The target was an ABM domain-containing protein from Bacillota.

Target sequence: MFVRVVTFKSKEGKEERVRKLGRETLVPINKEAGSVQVYFLEPHADNDSFGVVSVWKEHETLETMKNSERYRALIQGLAPLVGSLTDTVYVSE

Starting nanobody, numbered sequentially along the chain: EVQLVESGGGLVQPGRSLTLSCAASGFTFDNGYTGWYRQAPGKQRELVAAIWGTLTFYADSVKGRFTISRDNAKNSIYLQMNSLRPEDTALYYCARYKDDKDDDDELYWGQGTQVTVSS

In silico complex, binder last:
Amino acid sequence: MFVRVVTFKSKEGKEERVRKLGRETLVPINKEAGSVQVYFLEPHADNDSFGVVSVWKEHETLETMKNSERYRALIQGLAPLVGSLTDTVYVSE
Amino acid sequence: EVQLVESGGGLVQPGRSLTLSCAASGFTFDNGYTGWYRQAPGKQRELVAAIWGTLTFYADSVKGRFTISRDNAKNSIYLQMNSLRPEDTALYYCARYKDDKDDDDELYWGQGTQVTVSS
């Protein structure tokens, strides 16, 4: 299994737009692309990051989603709302 | 004041390589979303490549030929362009979303560097 952990911090005042994008678009795009399990992570405290955790059976399926037009459009919509982003892929047995 | 300065453009033959550089002042690239765009005569400006943290994105037309990278120590991003084609001829810009509160959907643009691929 491949586990992708993405974290990103919302710009001040953009938190609700980020929440909406996460729940309505980030989760569905991963599920529809074939992710086994997807979690949208919301910050517990002020200044904590948002995130997406997704589980994939095959790395190629994840890479195909990341190269899709839909994913690029989504990321372009997310980019003005957040500052930094971290994206790490782990292997899990 | 935010400034973006592109360099490295020029005239090259098809199949050759160029490296473009974009140096920033007034902000840090760090893990923020930053990209290379290009505009050919008579066409709209298009995204070529972008980098955001460790994520990279490429236009289909350049995928496998171009590589974007960031050097945080030099506060710069780069575009390595291999196997250049005449259709890559354009004015290349680096761009970064504005940090100010007045218009957070707008980009800061550099002045551009010309890339011409011709015999």

All structures and binding outcomes described here were computed rather than measured.

The first step paired G to M at position 32, in CDR1, with L to I at position 55, in CDR2, and was predicted to be neutral. M32 lay against the target's G83 and S84, a strand the glycine had only grazed. Residue 55 gave up the target's L85 and D87 for I75 on the neighbouring helix. Gains and losses may have cancelled, and the starting nanobody remained the working design.

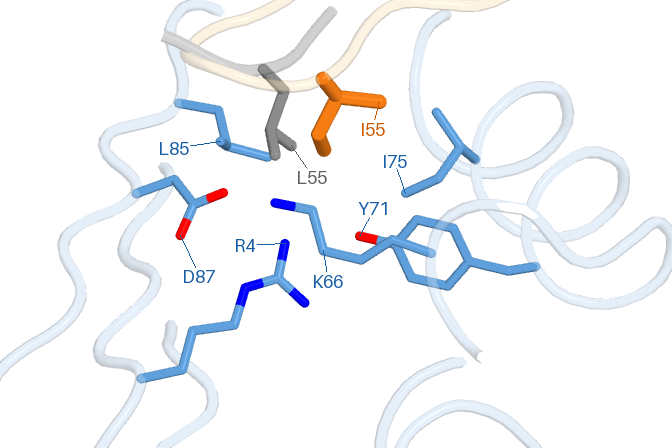
L to I at position 55, with the old side chain gray, the new one orange, and target residues including I75, L85 and D87 blue. The close-ups each come from a single predicted structure, whose polar contacts are dashed; only those that persist from model to model count as bonds in the text.

D to S at position 104, in CDR3, was predicted to be harmless. The aspartate had held no lasting contact, whereas the serine rested on the target's K11 and hydrogen-bonded to K14. Contacts with flexible lysines are often worth little, which may explain the lack of gain. The mutation was not kept.

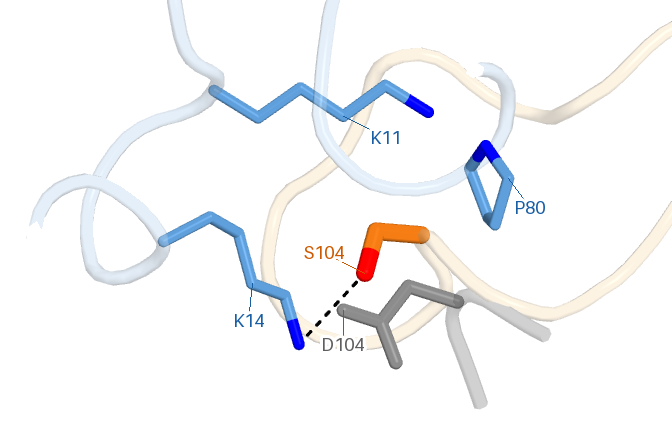
D to S at position 104, beside the target's K11, K14 and P80.

Next came T to R at position 54, in CDR2, with a neutral prediction. The threonine had hydrogen-bonded to the backbone of the target's D87, while the arginine only brushed D87 and T88. A new salt bridge between the binder's D104 and the target's R17 perhaps compensated. The working design retained threonine.

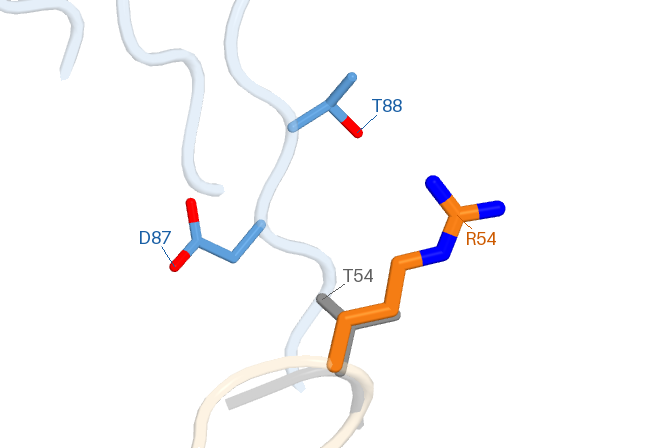
T to R at position 54, with the target's D87 and T88.

Changing K to R at position 101, in CDR3, was predicted to be harmless. The arginine settled against E12, in a target loop that the lysine had scarcely reached. The charge was unchanged and no salt bridge appeared, so the closer contact probably added little. Lysine stayed.

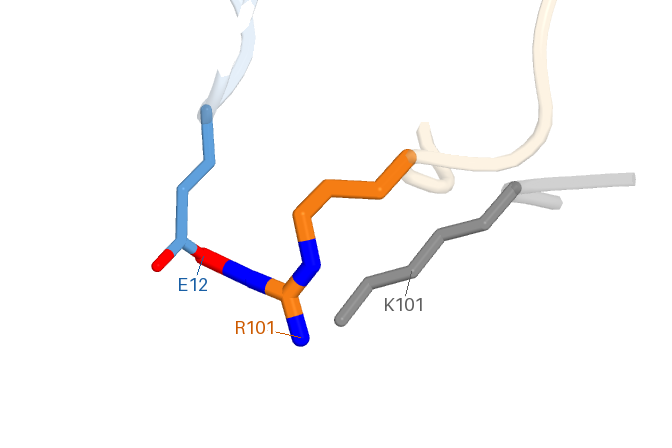
K to R at position 101, near the target's E12.

D to E at position 105, also in CDR3, was predicted to be beneficial and entered the working design. The aspartate had just grazed the target's P80. The glutamate lay against both P80 and K14 and formed salt bridges with K14 and R17, basic residues on a target helix. Its extra methylene apparently carried the same negative charge far enough to meet them.

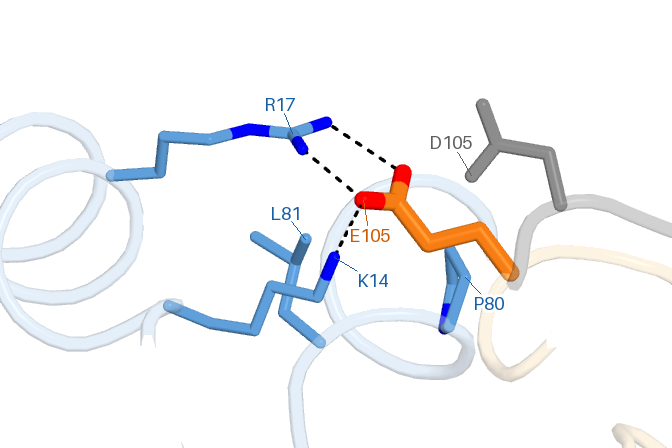
D to E at position 105, among the target's K14, R17, P80 and L81.

The following step combined W to Y at position 52, in CDR2, with Y to K at position 97, in CDR3, and was predicted to be severely harmful. W52 had covered a hydrophobic patch formed by the target's I75, L78, A79, V82 and L85, and Y97 had rested on its A79 and P80. The variant could not be placed reliably on the target and was dropped. A charged lysine would plausibly suit that nonpolar surface poorly, but the two effects could not be separated.

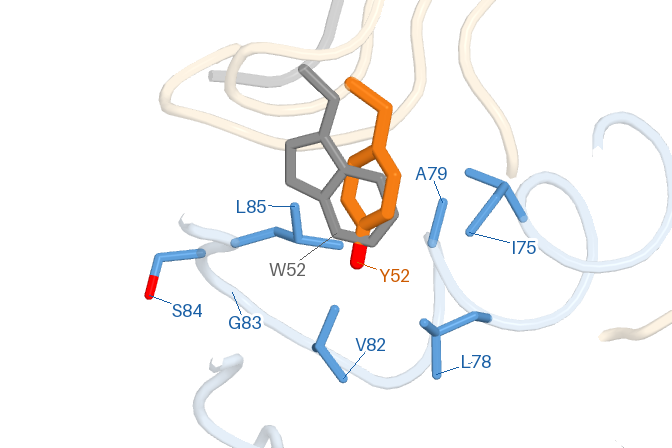
W to Y at position 52, with target residues including I75, L78, A79, V82 and L85.

On its own, Y to I at position 97 was predicted to be strongly deleterious, so tyrosine stayed. No trustworthy bound arrangement emerged, leaving only the old contacts to reason from. Hydrophobicity alone seemed insufficient: a short, branched side chain probably could not replace the flat ring lying over the target's A79 and P80.

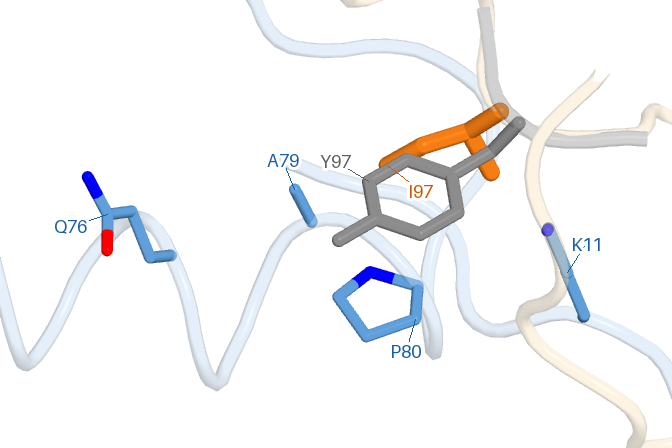
Y to I at position 97, with the variant laid onto the earlier design's pose near the target's Q76, A79 and P80.

Y to F at position 33, in CDR1, together with W to L at position 52 was predicted to be helpful, and both were carried forward. F33 kept the contact with the target's A79, and the smaller L52 still met A79, V82 and L85. Main-chain hydrogen bonds appeared from the binder's G32 to the target's G83 and from the binder's T54 to the target's L85. The binder's L55 also reached the target's I75, while its F57 left the target's Y71. Removing bulk may have let the loops settle against the strand, though neither mutation could be credited alone.

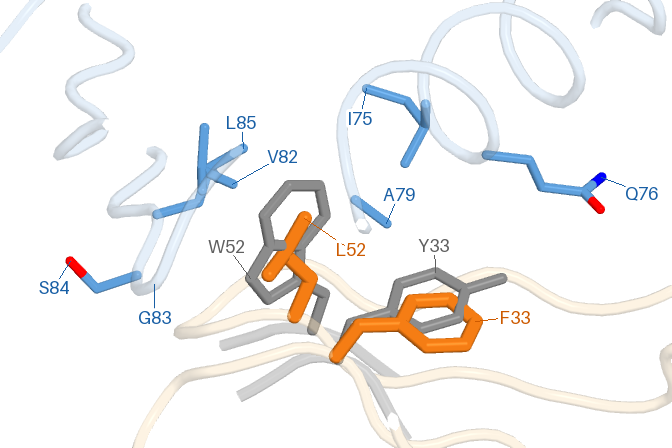
W to L at position 52 and Y to F at position 33, with target residues including A79, V82, G83 and L85.

For G to Y at position 53, in CDR2, the predicted effect was very harmful. The glycine had sat just within reach of the target's L85. The tyrosine spread over V82 through L85 and hydrogen-bonded to that strand's backbone, but the nanobody shifted. The binder's G32 lost its main-chain bond to the target's G83, and its N31 and L52 came away from the target's S84 and V82, respectively. The ring seemed to make room for itself at the expense of the existing fit, and it was not kept.

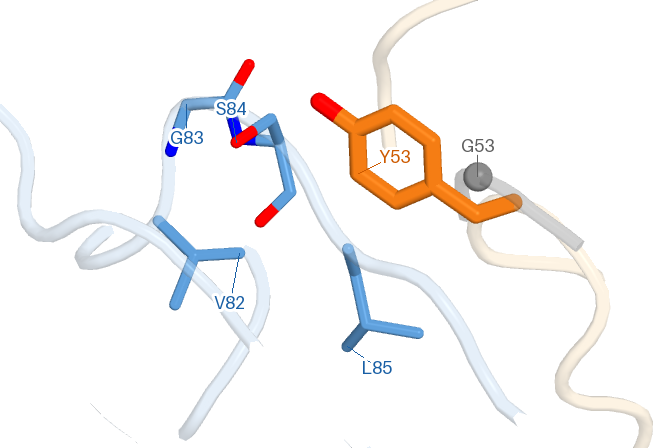
G to Y at position 53, alongside the target's V82, G83, S84 and L85.

N to H at position 31, in CDR1, was predicted to be neutral. Histidine leaned on the target's S84 just as asparagine had, suggesting that either polar side chain could serve. Elsewhere, the binder's K63 came near the like-charged R72 of the target. The working design was unchanged.

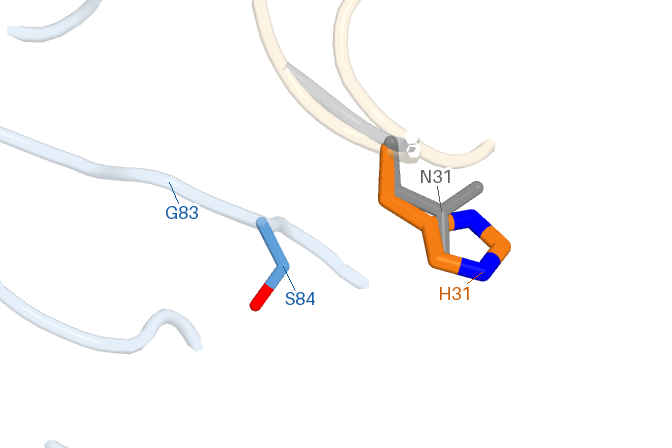
N to H at position 31, next to the target's G83 and S84.

A step joining G to M at position 53 with E to W at position 105 was predicted to be highly deleterious and was set aside. It gave no dependable model of the complex. Methionine may have crowded the target's strand near L85, and tryptophan could not have kept the salt bridges to its K14 and R17. Either or both could have been responsible.

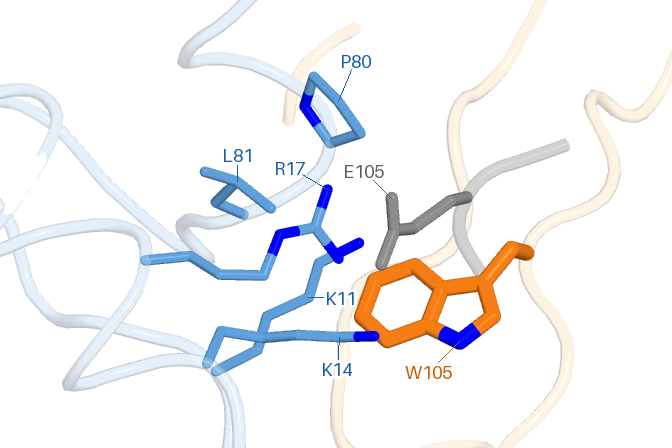
E to W at position 105, with the variant superimposed on the earlier design's pose by the target's K14, R17 and P80.

G to F at position 53, made alone, was predicted to be severely harmful. The binding mode became uncertain, so there were no new contacts to inspect. Taken with the tyrosine result, this suggested that the spot beside the target's L85 had no room for a ring, with or without a hydroxyl. Glycine was retained.

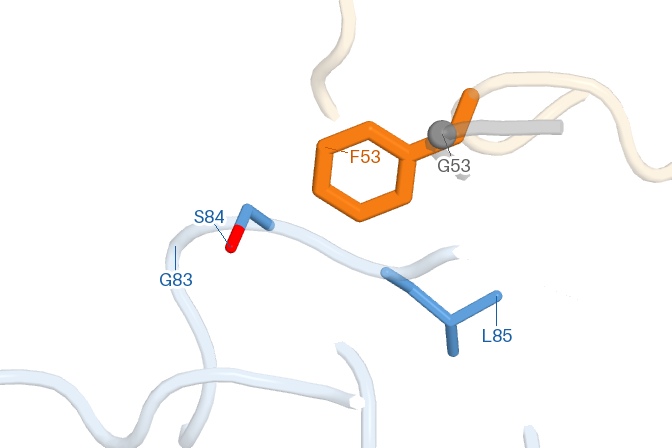
G to F at position 53, with the target's G83, S84 and L85.

Then F to Y at position 33 came with K to N at position 98, in CDR3. The pair was predicted to be beneficial and joined the working design. The restored tyrosine kept the contact with the target's A79, and now also lay against Q76 on the same helix and hydrogen-bonded to it. Residue 98 had no persistent contact before or after. The bond to Q76 was the visible gain, but removing a positive charge could also have affected CDR3, so the credit remained unassigned.

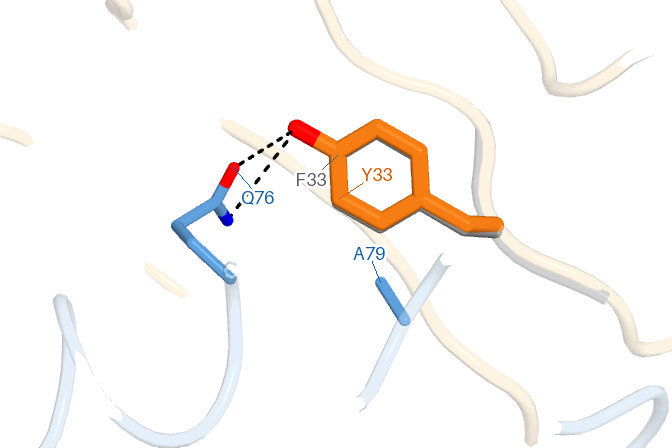
F to Y at position 33, beside the target's Q76 and A79.

G to V at position 32 plus Y to N at position 97 was predicted to be strongly deleterious, and neither was kept. The nanobody had no convincing placement. Asparagine removed the ring from the target's A79 and P80, while a branched valine might have disturbed the main-chain bond to the target's G83. The earlier isoleucine result made position 97 a likely contributor without clearing the valine.

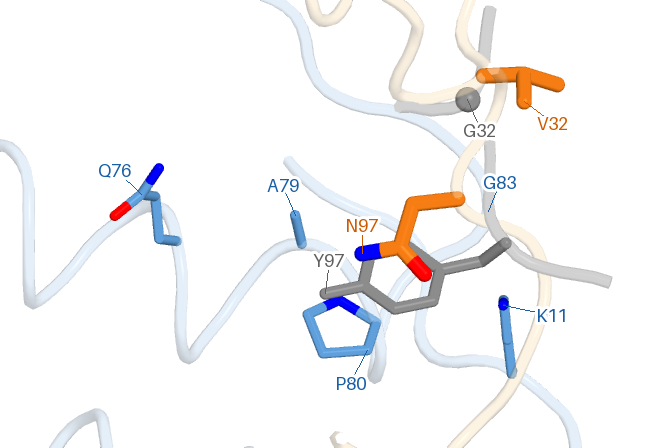
Y to N at position 97 and G to V at position 32, with target residues including A79, P80 and G83.

Reversing a charge, E to R at position 105 was predicted to be harmful. The arginine only skimmed the target's P80 and lost the salt bridges to K14 and R17, as expected of a cation facing a basic patch. The binder's D99 and D104 picked up salt bridges to the target's K11 and R17, respectively, which may have softened the loss. Glutamate stayed.

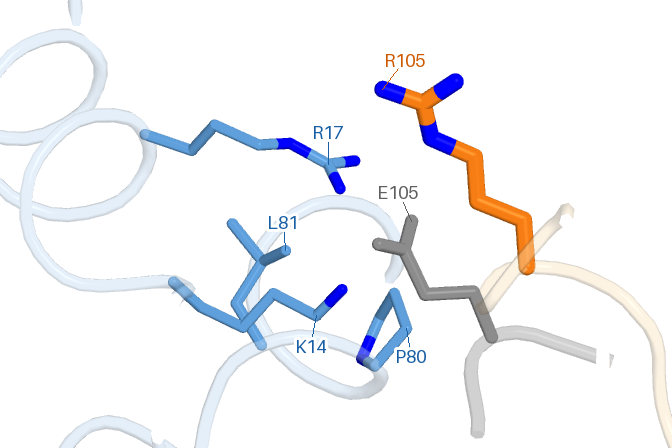
E to R at position 105, near the target's K14, R17, P80 and L81.

The combination of F to I at position 57, in CDR2, and E to Y at position 105 was predicted to be neutral. I57 met the target's R72 and I75 as the phenylalanine had. Y105 gave up the salt bridges but lay on the target's G77 and P80 and hydrogen-bonded to the G77 backbone. The binder also gained a hydrogen bond from Y37 to the target's Q76 and a salt bridge from D99 to the target's K11. These contacts may have offset the missing glutamate, but the working design stood.

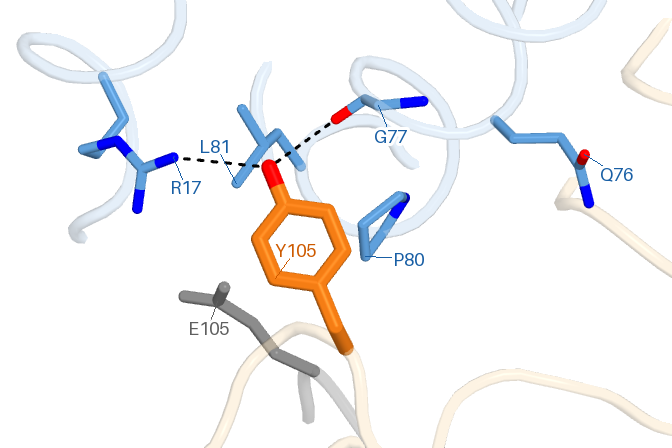
E to Y at position 105, with the old binder laid onto the new pose near the target's R17, G77 and P80.

Y to T at position 33 with E to M at position 105 was predicted to be very harmful and was discarded. No reliable complex was obtained. Threonine was probably too short to span the target's Q76 and A79, and methionine offered no charge to its K14 and R17, but the share of each was unknown.

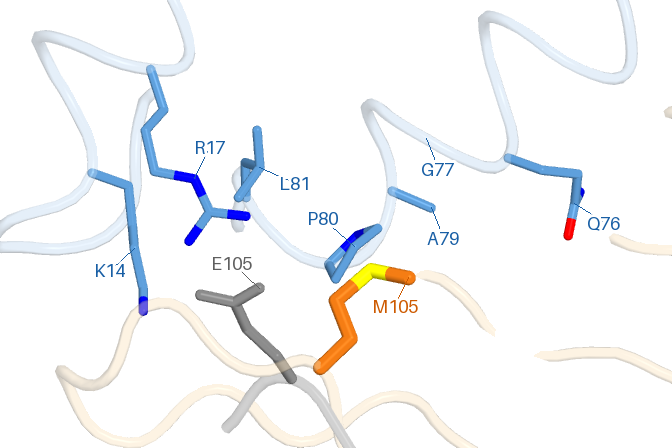
E to M at position 105, with the variant overlaid on the earlier design's pose among target residues including K14, R17 and P80.

Y to W at position 97 was predicted to be highly deleterious and was not adopted. Tryptophan still covered the target's A79 and P80, so its own contacts did not explain the result. However, the binder's E105 lost its packing and salt bridge with the target's K14, and its D104 lost a backbone hydrogen bond to the target's K11, although D99 of the binder gained a salt bridge there. The larger ring may have displaced the rest of CDR3.

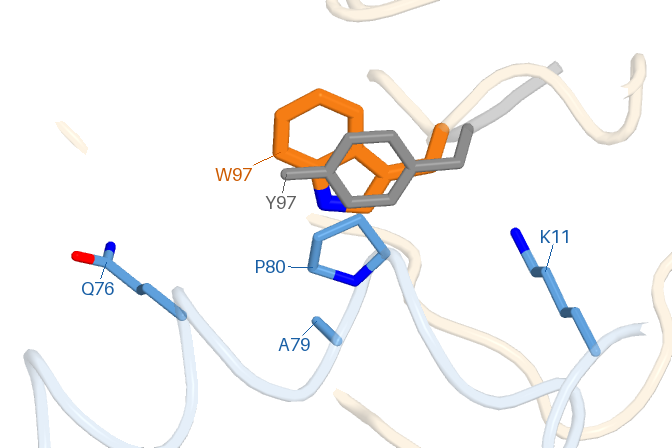
Y to W at position 97, with the target's K11, Q76, A79 and P80.

The best design overall carried W to L at position 52, K to N at position 98 and D to E at position 105, with position 33 back at its original tyrosine. It was predicted to bind far better than the starting nanobody, and its interface was modelled with confidence.

Final sequence: EVQLVESGGGLVQPGRSLTLSCAASGFTFDNGYTGWYRQAPGKQRELVAAILGTLTFYADSVKGRFTISRDNAKNSIYLQMNSLRPEDTALYYCARYNDDKDDDEELYWGQGTQVTVSS

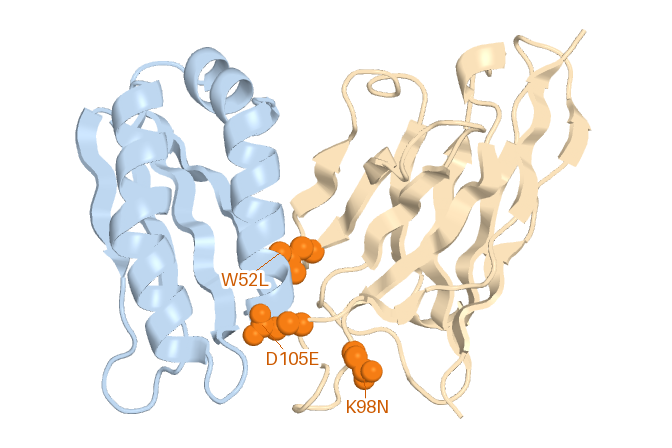
The whole final complex, with the target pale blue, the binder pale orange and the side chains that differ from the start as orange spheres.

Taken together, the predictions favored a binder that covered the target's nonpolar surface from I75 to L85 with closely fitting side chains. The binder's position 97 needed tyrosine over the target's A79 and P80, since both isoleucine and tryptophan were very costly. An aromatic residue at position 33 also sat on A79, with tyrosine able to bond to the target's Q76. Leucines at 52 and 55 and a hydrophobic residue at 57 completed the cover, although L52, like the non-contacting N98, was only assessed alongside another mutation.

Along the target's strand from G83 to D87, the predictions favored a close approach, with main-chain hydrogen bonds from the binder's G32 and T54 and a glycine at 53. Around the edges they favored acidic side chains facing the target's basic ones: framework D60 against R72, D104 against K14, and most clearly a glutamate at 105 long enough to reach K14 and R17. Tyrosine at 105 was tolerated in one pairing, without gain. The changes to avoid were bulk at position 53, a positive charge at 105 and replacement of the tyrosine at 97.